The target was small ribosomal subunit protein eS24 from Candidatus Methanollivieraceae.

Target sequence: MNIEILEKRKNGLLGREEIRFRVEHDGATPKREEVVKKLVSILGAEEKLLILDSLKTGHGKREAMGYAKIYDDEETLKDVERIKEEGKDDVNK

Starting minibinder: DLLSVTVYALVDLYEEFVKELVKKLRKHGLNATFYRDKNGNYWIKIFFLAKSKREGRRIYLRIKFIFDNFIRELEEEKGYEGGSYYMYAEVSQ

Folding the sequences together gives this model.
Amino acid sequence: MNIEILEKRKNGLLGREEIRFRVEHDGATPKREEVVKKLVSILGAEEKLLILDSLKTGHGKREAMGYAKIYDDEETLKDVERIKEEGKDDVNK
Amino acid sequence: DLLSVTVYALVDLYEEFVKELVKKLRKHGLNATFYRDKNGNYWIKIFFLAKSKREGRRIYLRIKFIFDNFIRELEEEKGYEGGSYYMYAEVSQ
């Protein structure tokens, strides 16, 4: 399994980095846990600060496109994720 | 006193849908435009003012919800597949 980082941008508003990446794999669809471990290794991040947001299978099922977030600290992670949860029911269309 | 927030979104959508999404964002009172980068990729740029970082975070996450809903509607109503986006924000005072 190979991971290529496509975008790594600081989101100063949310106190986190926004990561867009590609996963290339030879066999079965990679497990999210395996992707997280590899991302942590590549990016030098703490696992508890990294959230894997999405992982979508690409062409031929040998490639997946992913999105992850790395927060500056646990307090920021808790605050932002709480706001996200609180807001899910407010917007309908 | 006020925070100036600029949101950047790289969108994987046909131009006609990029235009529709920009129009929808404007209907929500947001200052939105789009452009193409040197590689032909579409970007949406959104500007707003916030009284605090917490307010800015709420507006940002509401924008993200608008994007998510728009893509879901394309899939459900028009059979469009593969729409995606990558978003981050910059802040200044």

Every structure and outcome here reflects a computer model's view of the interface, and none was measured in a lab.

## Step 1: V5->W and M87->P

In the binder, V5 on strand 1 rested against target L13, while M87 on strand 4 grazed target E18 and Y67. The variant came out far behind the starting design in the prediction, with no reliable placement on the target. Proline may have disrupted the strand, or tryptophan may have been too bulky.

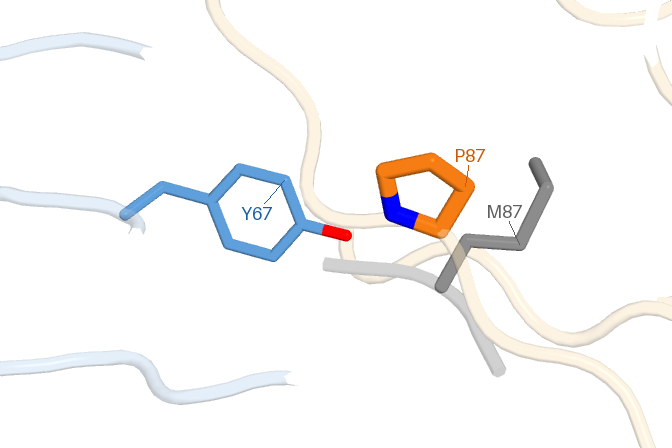
M87->P beside target Y67, with the old side chain gray, the new one orange and target residues blue. Throughout, dashed lines are the polar contacts of just the one model drawn; a bond that most other predictions lack is treated as absent in the text.

## Step 2: K64->F and A89->Y

Binder K64 on helix 2 brushed target D53 and Y67, and A89 on strand 4 lay against target L13. The prediction put this pair far behind the start. No convincing complex formed, perhaps because one of the new rings lacked room.

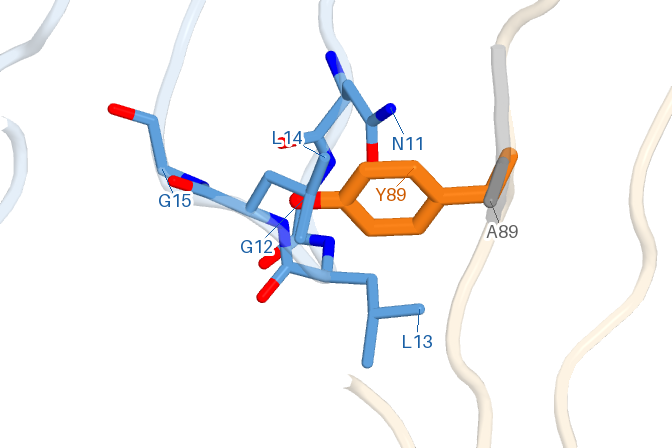
A89->Y overlaid on the earlier pose, with target N11 through G15.

## Step 3: H28->D and M87->H

H28 on helix 1 had no lasting target contact, and M87 lightly touched target E18 and Y67. Again the variant finished far behind the start. Its position was uncertain, and the sparse original contacts did not explain why.

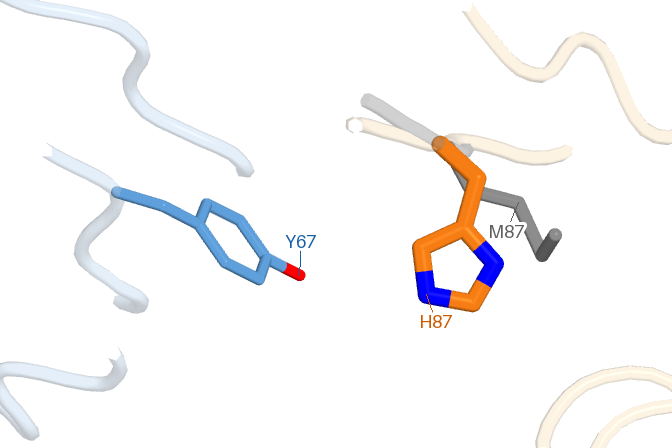
M87->H beside target Y67.

## Step 4: Y86->F

Y86 on strand 4 lay across target E7, R9, E18, I19, R20 and Y67, and hydrogen-bonded to the backbone of R9 and E18. Removing its hydroxyl brought the design out ahead in the prediction, making it the running best. F86 gave up the hydrogen bonds and Y67 but kept the other packing. The site probably valued the nonpolar ring most, since a buried hydroxyl must repay the cost of shedding water.

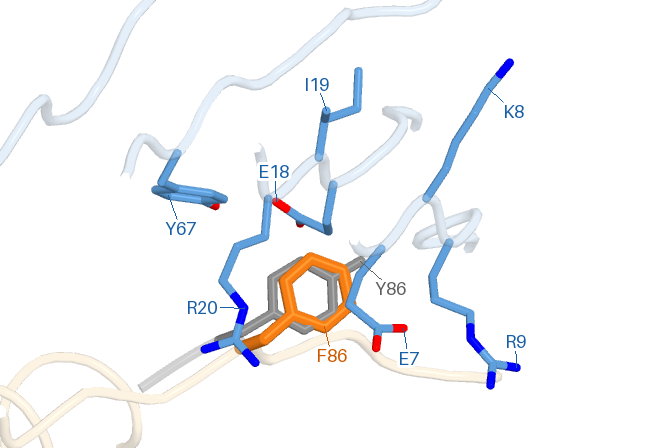
Y86->F among target E7, K8, R9, E18, I19, R20 and Y67.

## Step 5: L10->I and A89->F

L10 on strand 1 touched target E7, while A89 met target L13 and shared a backbone hydrogen bond with target G12. This variant fell far behind the running best, and the model could not place it reliably. A ring at 89 might have pushed the backbones apart, though L10->I could also have contributed.

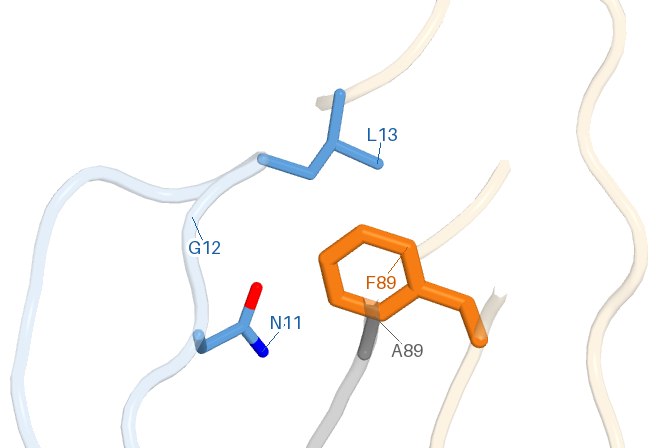
A89->F beside target N11, G12 and L13.

## Step 6: M87->F and Y88->R

On strand 4, M87 grazed target E18 and Y88 leaned on target R9 and N11. The pair landed far behind in the prediction. No dependable pose emerged; repulsion between the new arginine and target R9 was one possible cause.

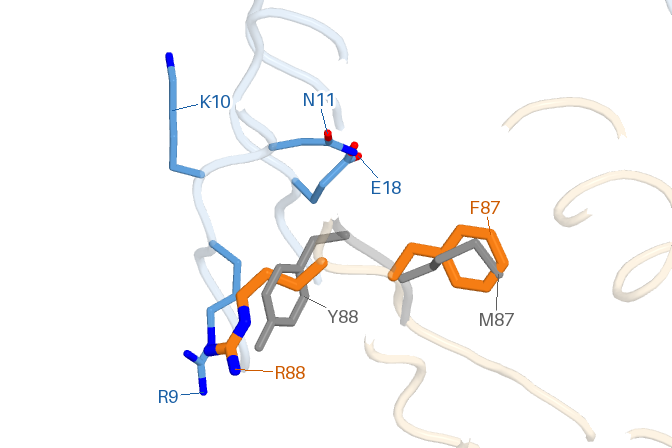
Y88->R and M87->F overlaid on the earlier pose, with target R9, K10, N11 and E18.

## Step 7: A89->F and V91->A

A89 and V91 on strand 4 both contacted target L13, with A89 also bonded to the target backbone at G12. The result was far behind the running best, again without a settled pose. Every aromatic tried at 89 had now fared this way, suggesting tight space, although each came with another mutation.

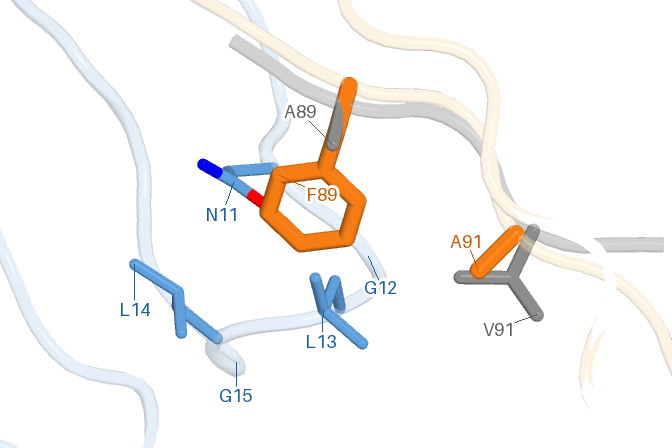
A89->F and V91->A overlaid on the earlier pose, with target N11 through G15.

## Step 8: S84->V

S84 on strand 4 only brushed target R20. Valine there came out far behind in the prediction. It made no lasting contact, though binder F86 gained target Y67. A small polar residue may have suited the charged neighbor better, but the contacts did not explain so large a drop.

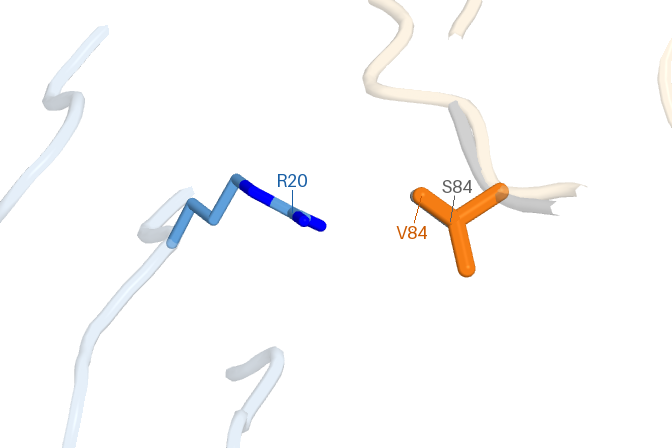
S84->V beside target R20.

## Step 9: R58->K and F86->I

R58 on helix 2 grazed target I83, and F86 covered target E7, R9 and E18 through R20. The prediction put the variant about level with the running best, which was retained. K58 still grazed I83, while I86 held on to E7, E18 and R20. A branched hydrophobic side chain apparently could stand in for the ring, at least alongside K58.

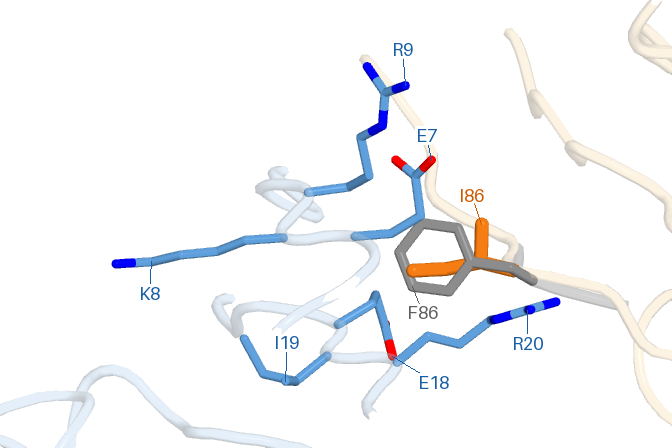
F86->I among target E7, K8, R9, E18, I19 and R20.

## Step 10: G56->W and R58->W

On helix 2, G56 just reached target L13 and R58 just reached target I83. The double tryptophan variant ended far behind. It had no trustworthy pose, plausibly because the added bulk kept the helix from seating.

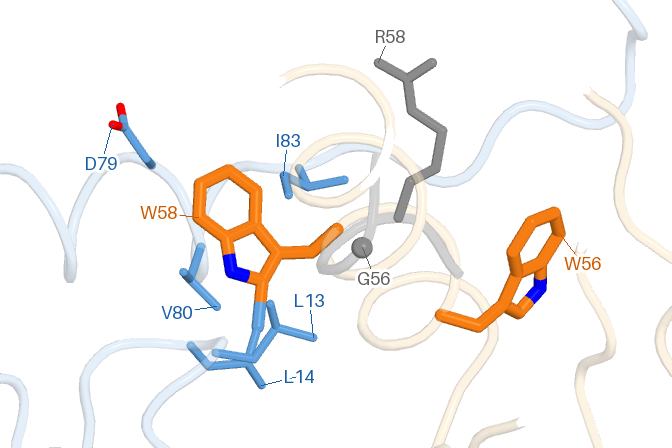
G56->W and R58->W near target L13, L14, D79, V80 and I83.

## Step 11: F86->S

The F86 ring spanned the target strands at E7, R9 and E18 through R20. With serine, the design came out far behind in the prediction. S86 hydrogen-bonded to target R9 but lost the packing, and binder A89 lost its backbone bond to target G12. A polar contact evidently could not replace broad nonpolar coverage.

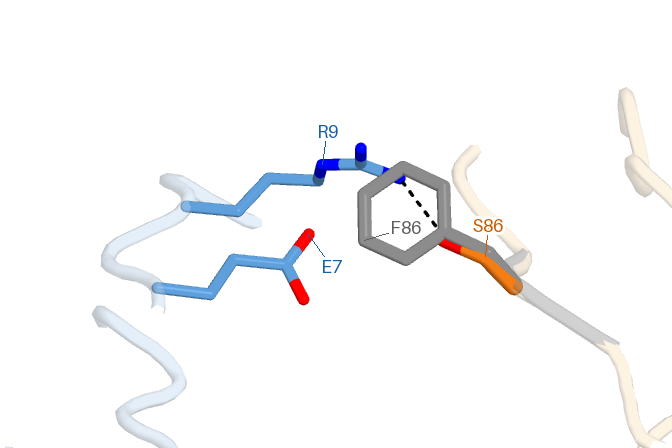
F86->S with target E7 and R9, the old binder overlaid on the new pose.

## Step 12: K64->R and F86->Y

K64 lightly touched target Y67, and F86 occupied its patch around target R9 and E18. Together these mutations left the design far behind the running best. Y86 recovered its hydrogen bonds to the target backbone. R64 formed a salt bridge with target D53 and bonded to target Y67, but sat near the target's positive R16 and K69. That repulsion may have added to the disadvantage of tyrosine seen in step 4.

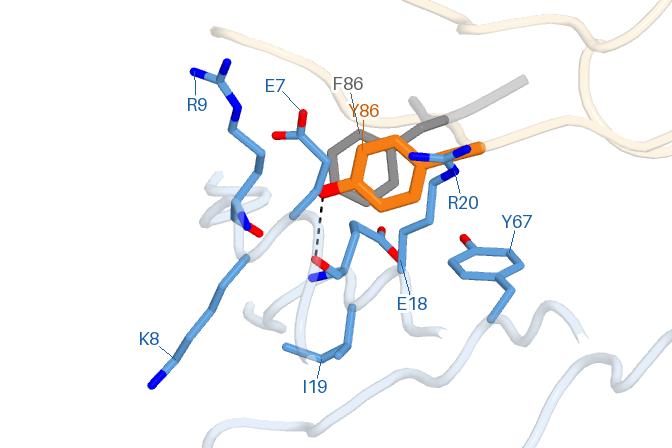
F86->Y among target E7, K8, R9, E18, I19, R20 and Y67.

## Step 13: K53->R and K64->E

On helix 2, K53 skimmed target G12 and L13, and K64 skimmed target Y67. This pair came out ahead in the prediction and joined F86 in the new running best. R53 hydrogen-bonded to the backbone of G12 and L13, while E64 formed salt bridges with target R16 and K69. Either could have helped: arginine offers several hydrogen-bond donors, and glutamate complemented a positive patch.

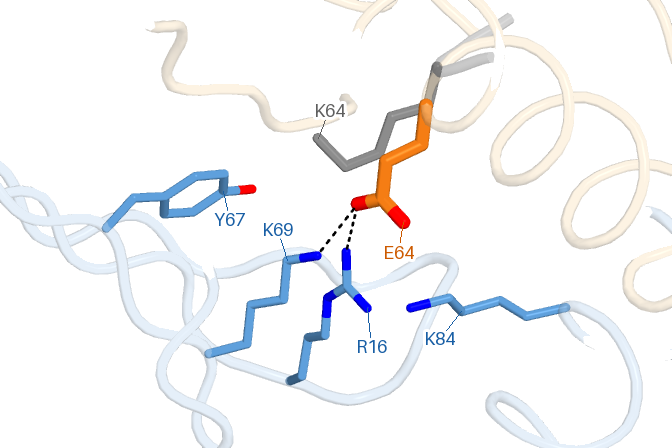
K64->E near target R16, Y67, K69 and K84.

## Step 14: G56->E

G56 on helix 2 sat at the edge of target L13. Glutamate sent the design far behind the new running best. E56 pressed against L13, and binder R57 lost its own packing there. As may have happened with tryptophan, a side chain at 56 probably crowded this leucine's place on the helix.

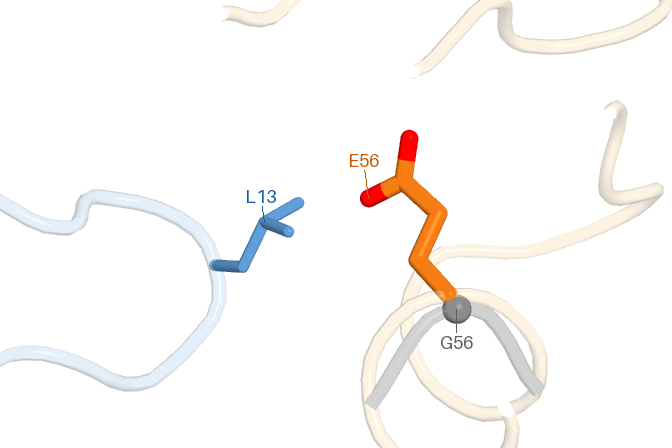
G56->E beside target L13.

## Step 15: V5->A

By now V5 made only glancing contact with target L13. Alanine came out roughly even in the prediction and was not carried forward. A5 lost touch with the target while binder A89 regained L13, so the valine seemed dispensable.

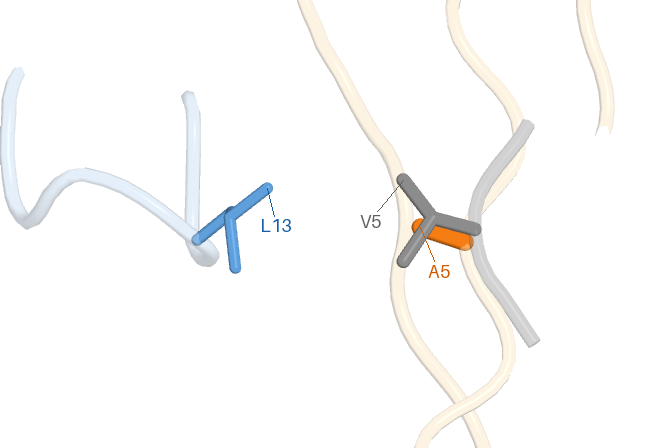
V5->A beside target L13.

## Step 16: E64->I

E64 on helix 2 paired with target R16 and K69. Isoleucine came out behind the running best. I64 had no lasting target contact, and renewed packing of binder V5 and A89 against target L13 did not compensate. This single mutation supported a real role for the negative charge in the modelled interface.

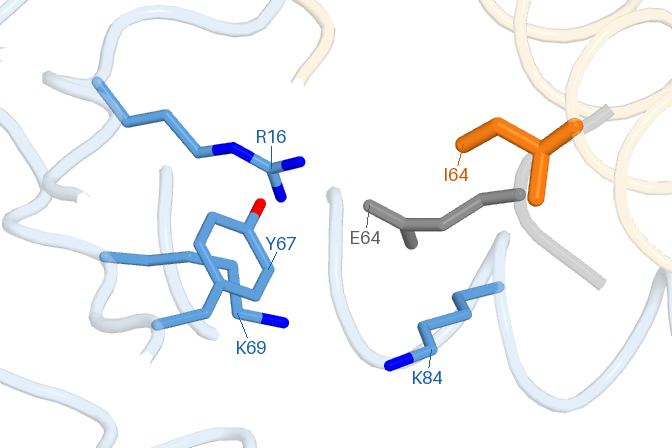
E64->I near target R16, Y67, K69 and K84.

## Step 17: N41->R and G83->A

N41 on strand 3 had no persistent target contact, while the backbone of loop residue G83 hydrogen-bonded to target K56. The prediction placed this variant ahead, and it became the running best. A83 lost that bond, but R41 formed a salt bridge with target E7, and binder D12 gained one with target R20. The charge pairs offered a likely explanation, though alanine might also have stiffened the loop.

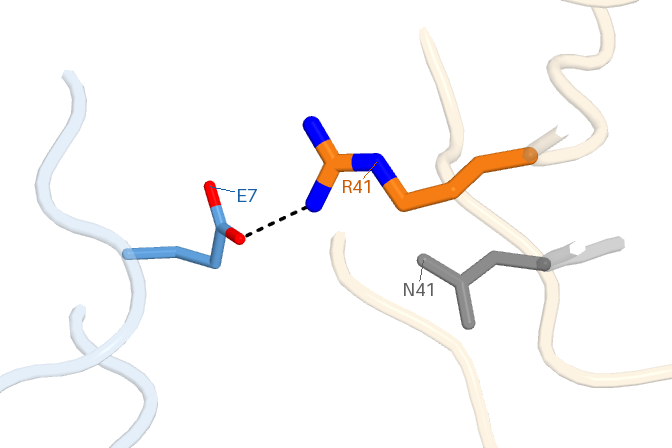
N41->R beside target E7.

## Step 18: F86->P and Y88->F

F86 now covered target E7 through R9, E18 through R20, and Y67. Y88 touched target R9 and N11 and hydrogen-bonded to R9. The variant came out far behind in the prediction. P86 merely grazed E7, F88 kept its packing without the hydrogen bond, and the salt bridges from binder D12 and R41 disappeared. Proline, small and poorly suited to strands, was the likelier cause, though it was not tested alone.

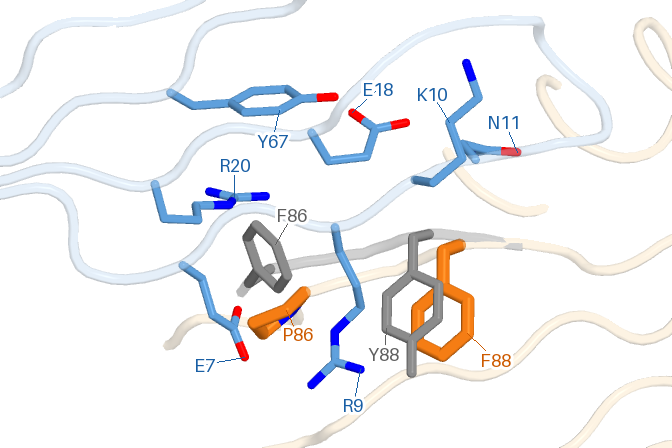
F86->P and Y88->F near target E7, R9, K10, N11, E18, R20 and Y67.

## What the predictions favored

The overall best was the step 17 design, carrying N41->R, K53->R, K64->E, G83->A and Y86->F. It came out far ahead of the start, with a confidently predicted interface.

Final sequence: DLLSVTVYALVDLYEEFVKELVKKLRKHGLNATFYRDKNGRYWIKIFFLAKSRREGRRIYLRIEFIFDNFIRELEEEKGYEGASYFMYAEVSQ

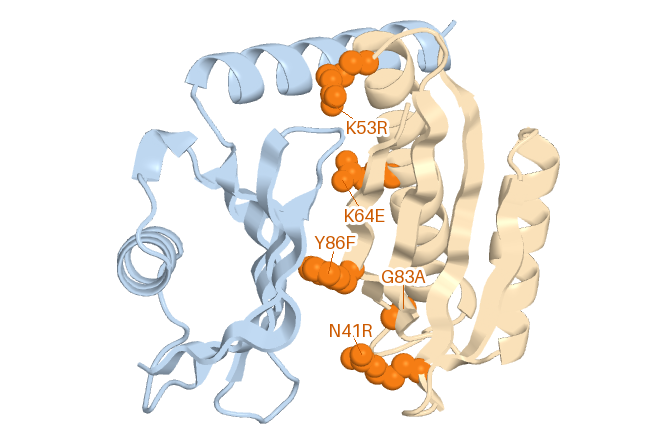
The final complex, with the target pale blue, the binder pale orange and side chains that differ from the start as orange spheres.

On the target's strands, the predictions favored a sizeable hydrophobic residue at binder position 86. Phenylalanine beat tyrosine, and isoleucine appeared tolerable. Nearby, binder S84 and Y88 supplied hydrogen bonds to target R20 and R9.

Around the target's G12 to L14 loop, they favored a close fit, with binder G56 and A89 staying small while R53, R57 and Y60 provided hydrogen bonds or packing. Binder L61 and F65 added nonpolar contact with the target's helical residues, including I83 and V91, although neither was varied.

Charges were best matched to their surroundings: an acid at binder 64 facing target R16 and K69 and, less certainly, arginine at binder 41 facing target E7. The predictions argued against serine at 86, valine at 84 and added bulk at 56. Paired mutations also cautioned against aromatics at 89, positive charge at 64, proline in strand 4 and replacing M87.